The target was a bacterial DUF669 domain-containing protein.

Target sequence: MNVRAVFPSPWISCDDLGNRKFELVIKAVTVEQVHDRQTNQKVNKMVVSFAEAKKRFIVNKTQAFALAALCGSDETEQWIGKRIALRAGKAHNGKPTIVVEAAAVQAPAVHLDNGESAQ

Starting nanobody, numbered sequentially along the chain: QVQLQESGGGLVQPGGSLRLSCAASGSDFPFDVMGWYRQDPGKGRELVALITIDGDPIYAGSVKGRFTISRDNAKNTVYLEMSSLKPEDTAVYYCNAVNELSGIDFEQFWGQGTQVTVSS

All structures and binding effects described here were predicted, and none was measured.

Round 1 combined T52D/F109Y. The binder's Thr52, in CDR2, grazed target Lys27, while Phe109, in CDR3, had no lasting contact. Predicted binding was essentially preserved, and the starting design remained the baseline. Neither new side chain held onto the target, suggesting that both lay at the margin of the interface.

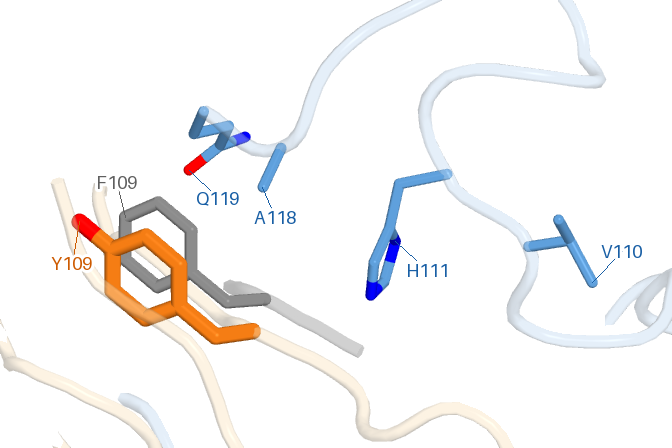
F109Y near target Val110, His111, Ala118 and Gln119, with the old side chain gray, the new one orange and target residues blue. Here and below, any dashes link polar atoms that lie close in one sampled model; only those that persist from model to model count as bonds in the text.

Round 2 introduced L50K/D105W/F106M. In CDR2, Leu50 rested on target Val25. In CDR3, Asp105 formed a salt bridge with target Arg20, and Phe106 lay against Leu24, Glu52 and Asn114. Predicted affinity turned out far lower, and no reliable pose emerged. Placing a charge against valine or replacing the aromatic ring could each have been costly, but the mutations could not be separated.

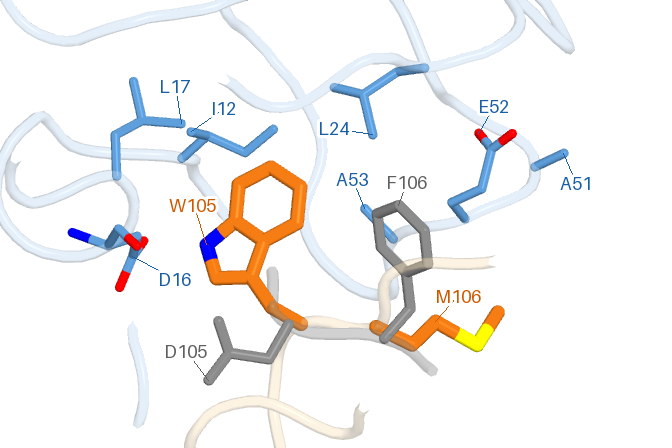
D105W/F106M with target Ile12, Leu17, Leu24 and Glu52.

Round 3 tested V33Y/L50M/F106Y. Val33, in CDR1, touched target Ala51, while Leu50 and Phe106 met Val25 and Leu24, among others. Interaction with the target was predicted to be disfavoured, and the binding mode became uncertain. Both tyrosines added bulk and a hydroxyl at largely nonpolar contacts, which may have disturbed the fit.

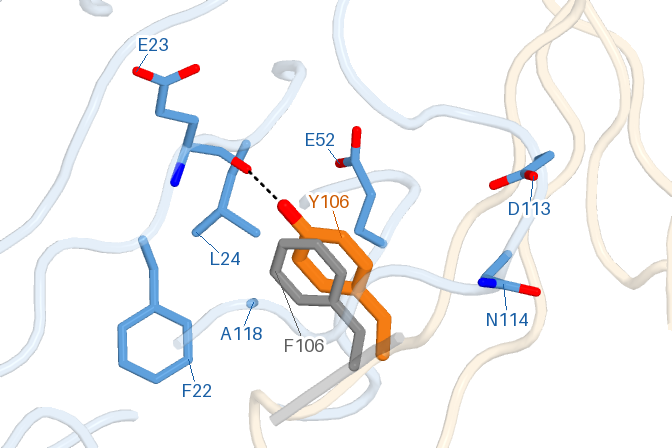
F106Y with target Phe22, Leu24, Glu52 and Asn114.

Round 4 made G103V, at a CDR3 glycine that lightly touched target Asp16 and Lys55. The mutation rendered the binder far less potent in the prediction, with no dependable pose. Glycine permits close approach and unusual backbone angles, and a branched side chain probably obstructed one or both.

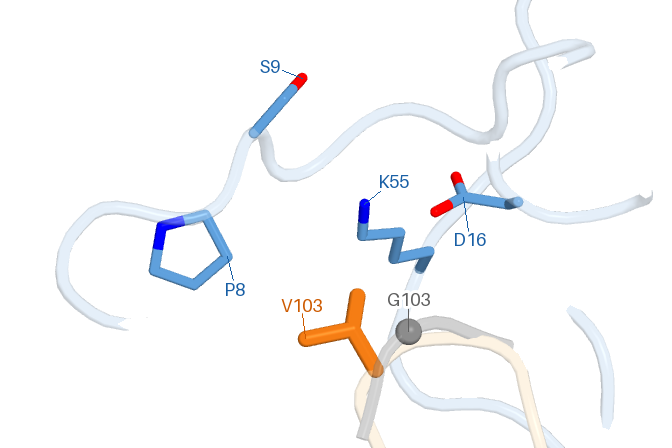
G103V, overlaid on the baseline pose, with target Asp16 and Lys55.

Round 5 changed only the phenylalanine lying against target Leu24 and Glu52, through F106W. The mutant's predicted binding was greatly diminished, and it could not be placed with confidence. Aromatic character alone was evidently insufficient, perhaps because the indole was too large for the site.

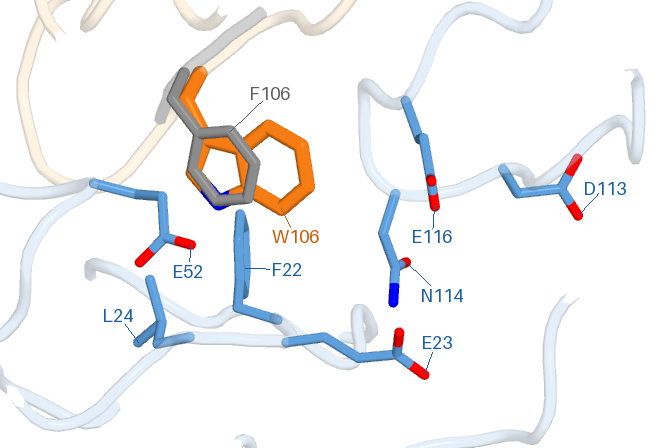
F106W with target Phe22, Leu24, Glu52 and Asn114.

Round 6 examined I104V. Ile104, in CDR3, sat among target Ile12, Asp16, Leu17, Phe22 and Lys55. Computed affinity came out higher, and this variant became the baseline. The pose shifted: Val104 kept Ile12, Asp16 and Phe22, left Leu17 and Lys55, and gained Ala53, which the binder's Glu100 no longer touched. Gly103 now formed backbone-to-backbone hydrogen bonds with target Lys54 and Lys55. Removing one methyl group apparently let the loop settle close enough to pair with the target's main chain.

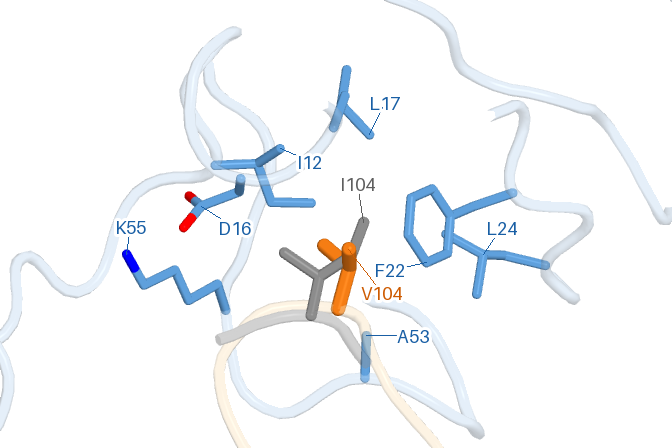
I104V with target Ile12, Asp16, Leu17, Phe22 and Ala53.

Round 7 applied L101P to a CDR3 leucine that only brushed target Lys54. The modelled interaction was strongly disfavoured, and no convincing pose remained. So small a contact did not explain the loss. More likely, proline's rigid ring and missing amide hydrogen distorted the loop.

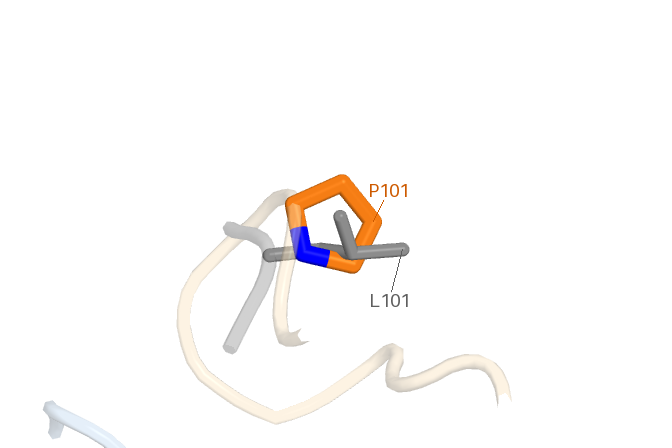
L101P, with no target residue close enough to be drawn.

Round 8 reversed a charge with D105R, at the aspartate paired with target Arg20. The binder was predicted to be about equally potent, so the baseline kept Asp105. Arg105 gave up the salt bridge and leaned on target Phe22. Leu101 gained a backbone hydrogen bond to Lys54, and Val104 exchanged Ala53 for Leu17. The salt bridge thus seemed replaceable, with the new contacts possibly compensating.

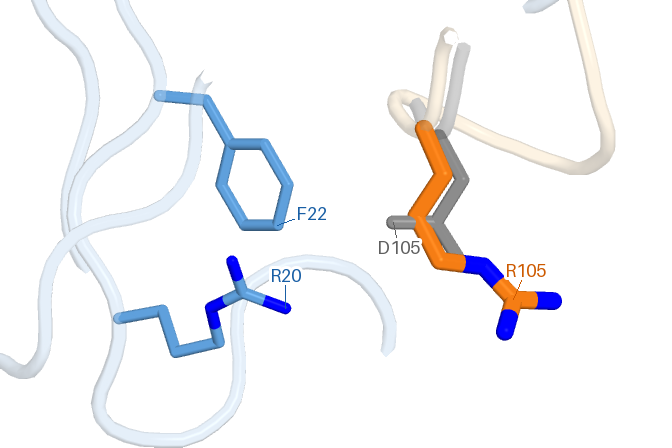
D105R with target Arg20 and Phe22.

Round 9 paired V104F/E107Y. Val104 occupied the site formed by target Ile12, Asp16, Phe22 and Ala53, whereas Glu107, also in CDR3, had no steady partner. The mutant's computed binding was sharply diminished, and its pose was unresolved. A phenyl ring plausibly overfilled the valine's site, although an effect of Tyr107 could not be excluded.

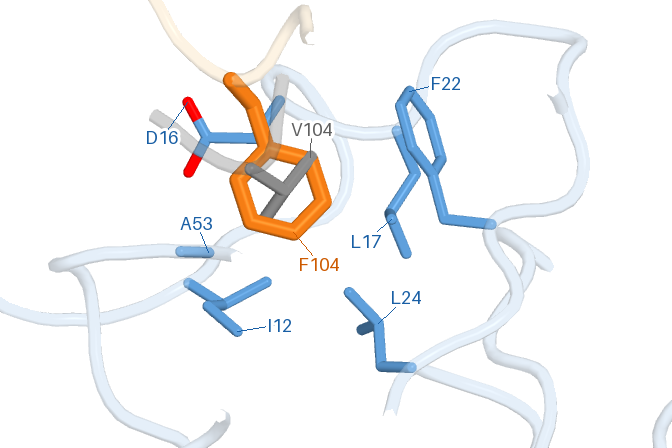
V104F with target Ile12, Leu17, Phe22 and Ala53.

Round 10 brought together T52N/I58V/E100R. In CDR2, Thr52 grazed target Lys27 and Ile58 rested on it, while Glu100, in CDR3, lay against target Glu52 and Lys54. Predicted affinity turned out higher, and all three mutations entered the baseline. Asn52 and Val58 kept their predecessors' contacts. Arg100 hydrogen-bonded to the backbone of target Phe50 and Ala51 and lay along Glu52, Ala53 and Lys54. Framework Leu47 gained target Val25, while Val33 lost Ala51. Arginine could donate hydrogen bonds and removed a like charge beside Glu52, making it a plausible but unisolated contributor.

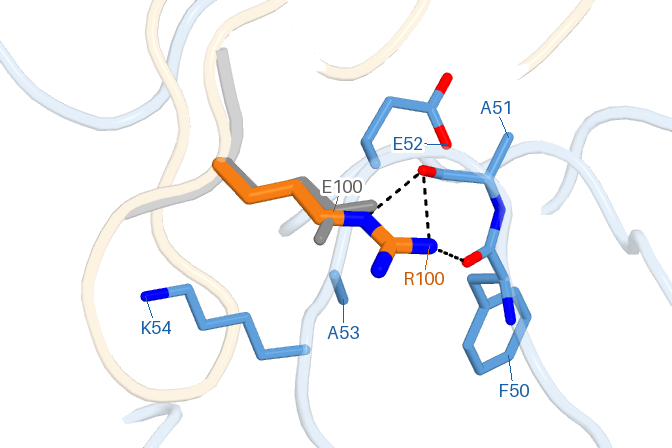
E100R with target Phe50, Ala51, Glu52, Ala53 and Lys54.

Round 11 tested G103L/F109L. Gly103 was paired with the backbone of target Lys54 and Lys55, and Phe109 now skimmed Asn114. Interaction was predicted to be heavily disfavoured, with no trustworthy pose. Since valine alone had done similar damage at position 103, Leu103 was the likelier cause.

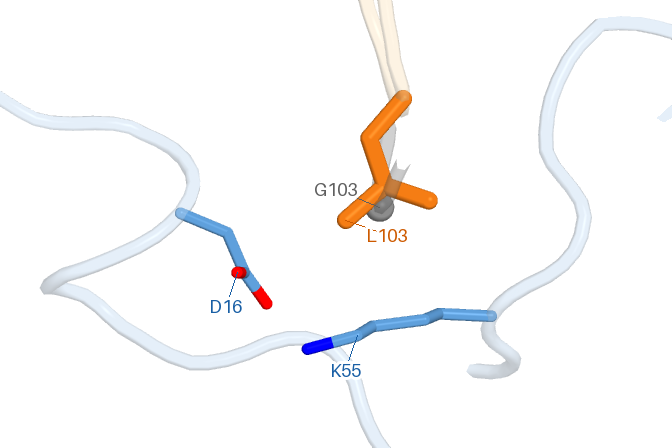
G103L with target Asp16 and Lys55.

Round 12 combined L101P/F106K. Leu101 still brushed target Lys54, and Phe106 covered Leu24 and Glu52. The pair left the binder far less potent in the model, which found no settled pose. Proline had already been harmful alone, so the cost of putting lysine against Leu24 remained unknown.

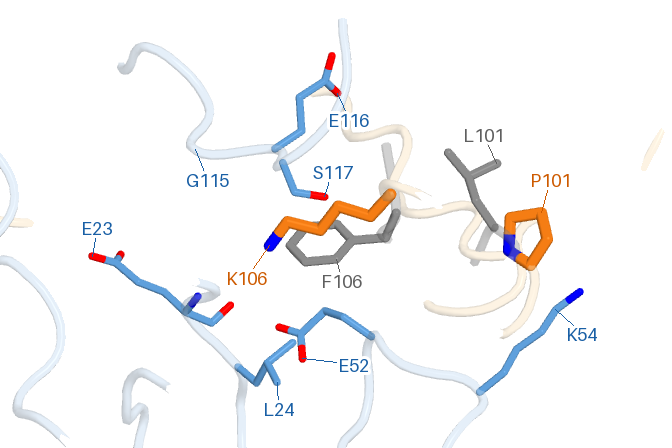
L101P/F106K, overlaid on the baseline pose, with target Leu24, Glu52 and Lys54.

Round 13 introduced V104L/D105L. Val104 sat in its site by target Ile12 and Phe22, and Asp105 bridged to Arg20 while touching Phe22. The mutant's predicted binding was greatly diminished. Leu104 traded Ala53 for Leu17, and Leu105 made only glancing contacts. Framework Gln39 gained a hydrogen bond to the backbone of target Gln106, but Leu47 lost Val25 and Arg100 lost Ala53. The larger residue at 104 may have unseated the loop, while Leu105 offered little in place of the salt bridge.

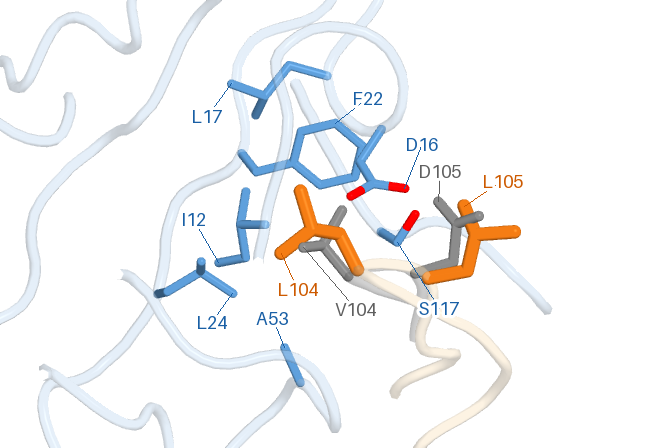
V104L/D105L with target Ile12, Leu17, Phe22 and Ala53.

Round 14 made V58I/E107R. Val58 rested on target Lys27, and Glu107 had no persistent contact. Computed affinity proved higher, and both mutations joined the baseline. The restored Ile58 still met Lys27, and Arg107 just reached target Gly115. Arg100 was now near the like-charged Lys27, and Gln39 lost a contact with target Pro108. These contacts did not clearly explain the gain, though a positive charge might have suited the nearby acidic Asp113 and Glu116.

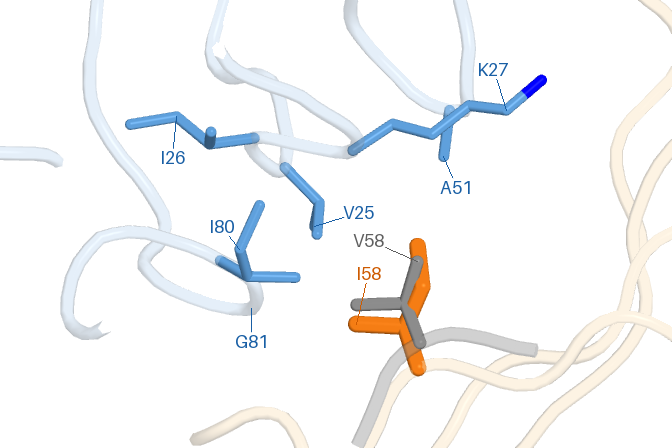
V58I with target Val25, Lys27, Ile80 and Gly81.

Round 15 applied V104D to the valine enclosed by target Ile12, Asp16, Phe22 and Ala53. The predicted interaction was strongly disfavoured, and no reliable pose was found. Aspartate was close to valine in size, so the likely penalty was burying a carboxylate among nonpolar residues and beside Asp16.

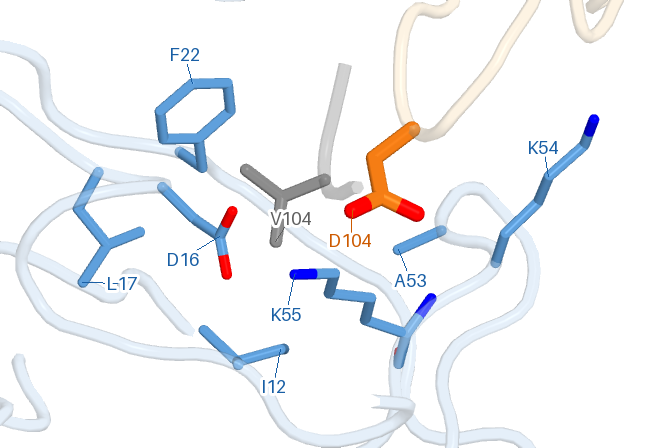
V104D, overlaid on the baseline pose, with target Ile12, Asp16, Phe22 and Ala53.

Round 16 combined R100L/D105Y/R107N. Arg100 lay along target Glu52, Ala53 and Lys54, Asp105 paired with Arg20, and Arg107 grazed Gly115. The mutations made the binder far less potent in the prediction, and the baseline stood. Leu100 kept Glu52 and Lys54, Tyr105 leaned on Phe22, and Asn107 stayed near Gly115. Elsewhere, Val98 lost target Glu52, Val104 lost Ala53 and Phe106 lost Leu24. Removing three charges seemed to loosen CDR3 as a whole, although no single mutation could be blamed.

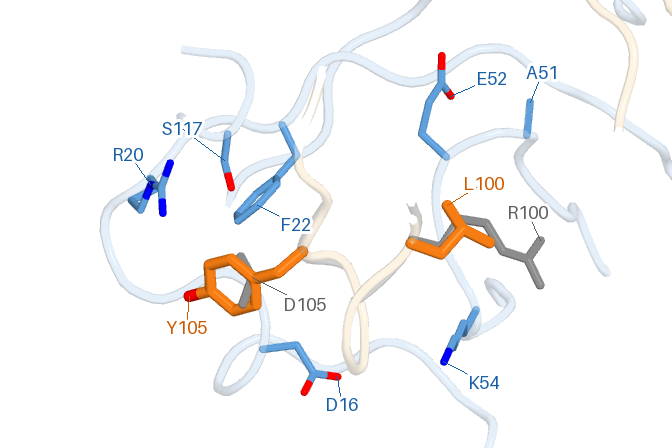
R100L/D105Y with target Arg20, Phe22, Glu52 and Lys54.

The best design overall came from round 14. It carried T52N/E100R/I104V/E107R and was predicted to bind far better than the starting nanobody, with a confidently modelled interface.

Final sequence: QVQLQESGGGLVQPGGSLRLSCAASGSDFPFDVMGWYRQDPGKGRELVALINIDGDPIYAGSVKGRFTISRDNAKNTVYLEMSSLKPEDTAVYYCNAVNRLSGVDFRQFWGQGTQVTVSS

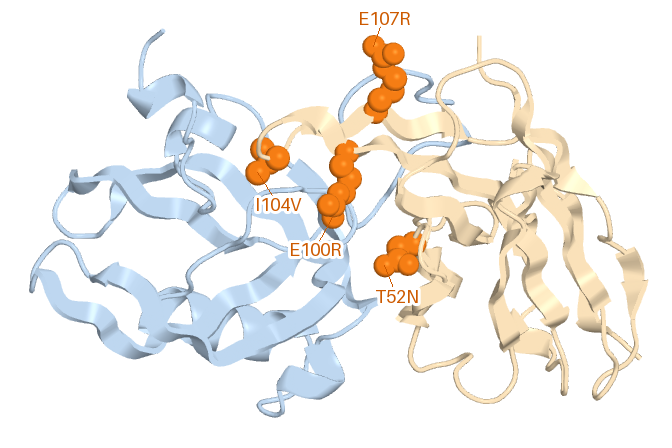
The final complex, with the target pale blue, the binder pale orange and side chains that differ from the start shown as orange spheres.

Against this target, the predictions favoured an interface carried by a closely fitted CDR3. They preferred glycine at binder position 103, paired with the backbone of target Lys54 and Lys55, and a small nonpolar valine at 104, against Ile12, Phe22 and Ala53. Phenylalanine at 106 covered Leu24 and Glu52, and every variant replacing it fared worse. Arginine at 100 suited the stretch from Glu52 to Lys54, and arginine at 107 accompanied a gain, though neither was tested alone. Position 105 accepted either aspartate, bridging to Arg20, or arginine, resting on Phe22.

Around this loop, the binder's Leu47 and Leu50 met target Val25, Ile58 met Lys27, Val98 met Glu52, and Tyr37 met Arg83. The predictions argued against proline at 101, a bulky side chain at 103, tryptophan at 106, and a negative charge or, probably, extra bulk at 104.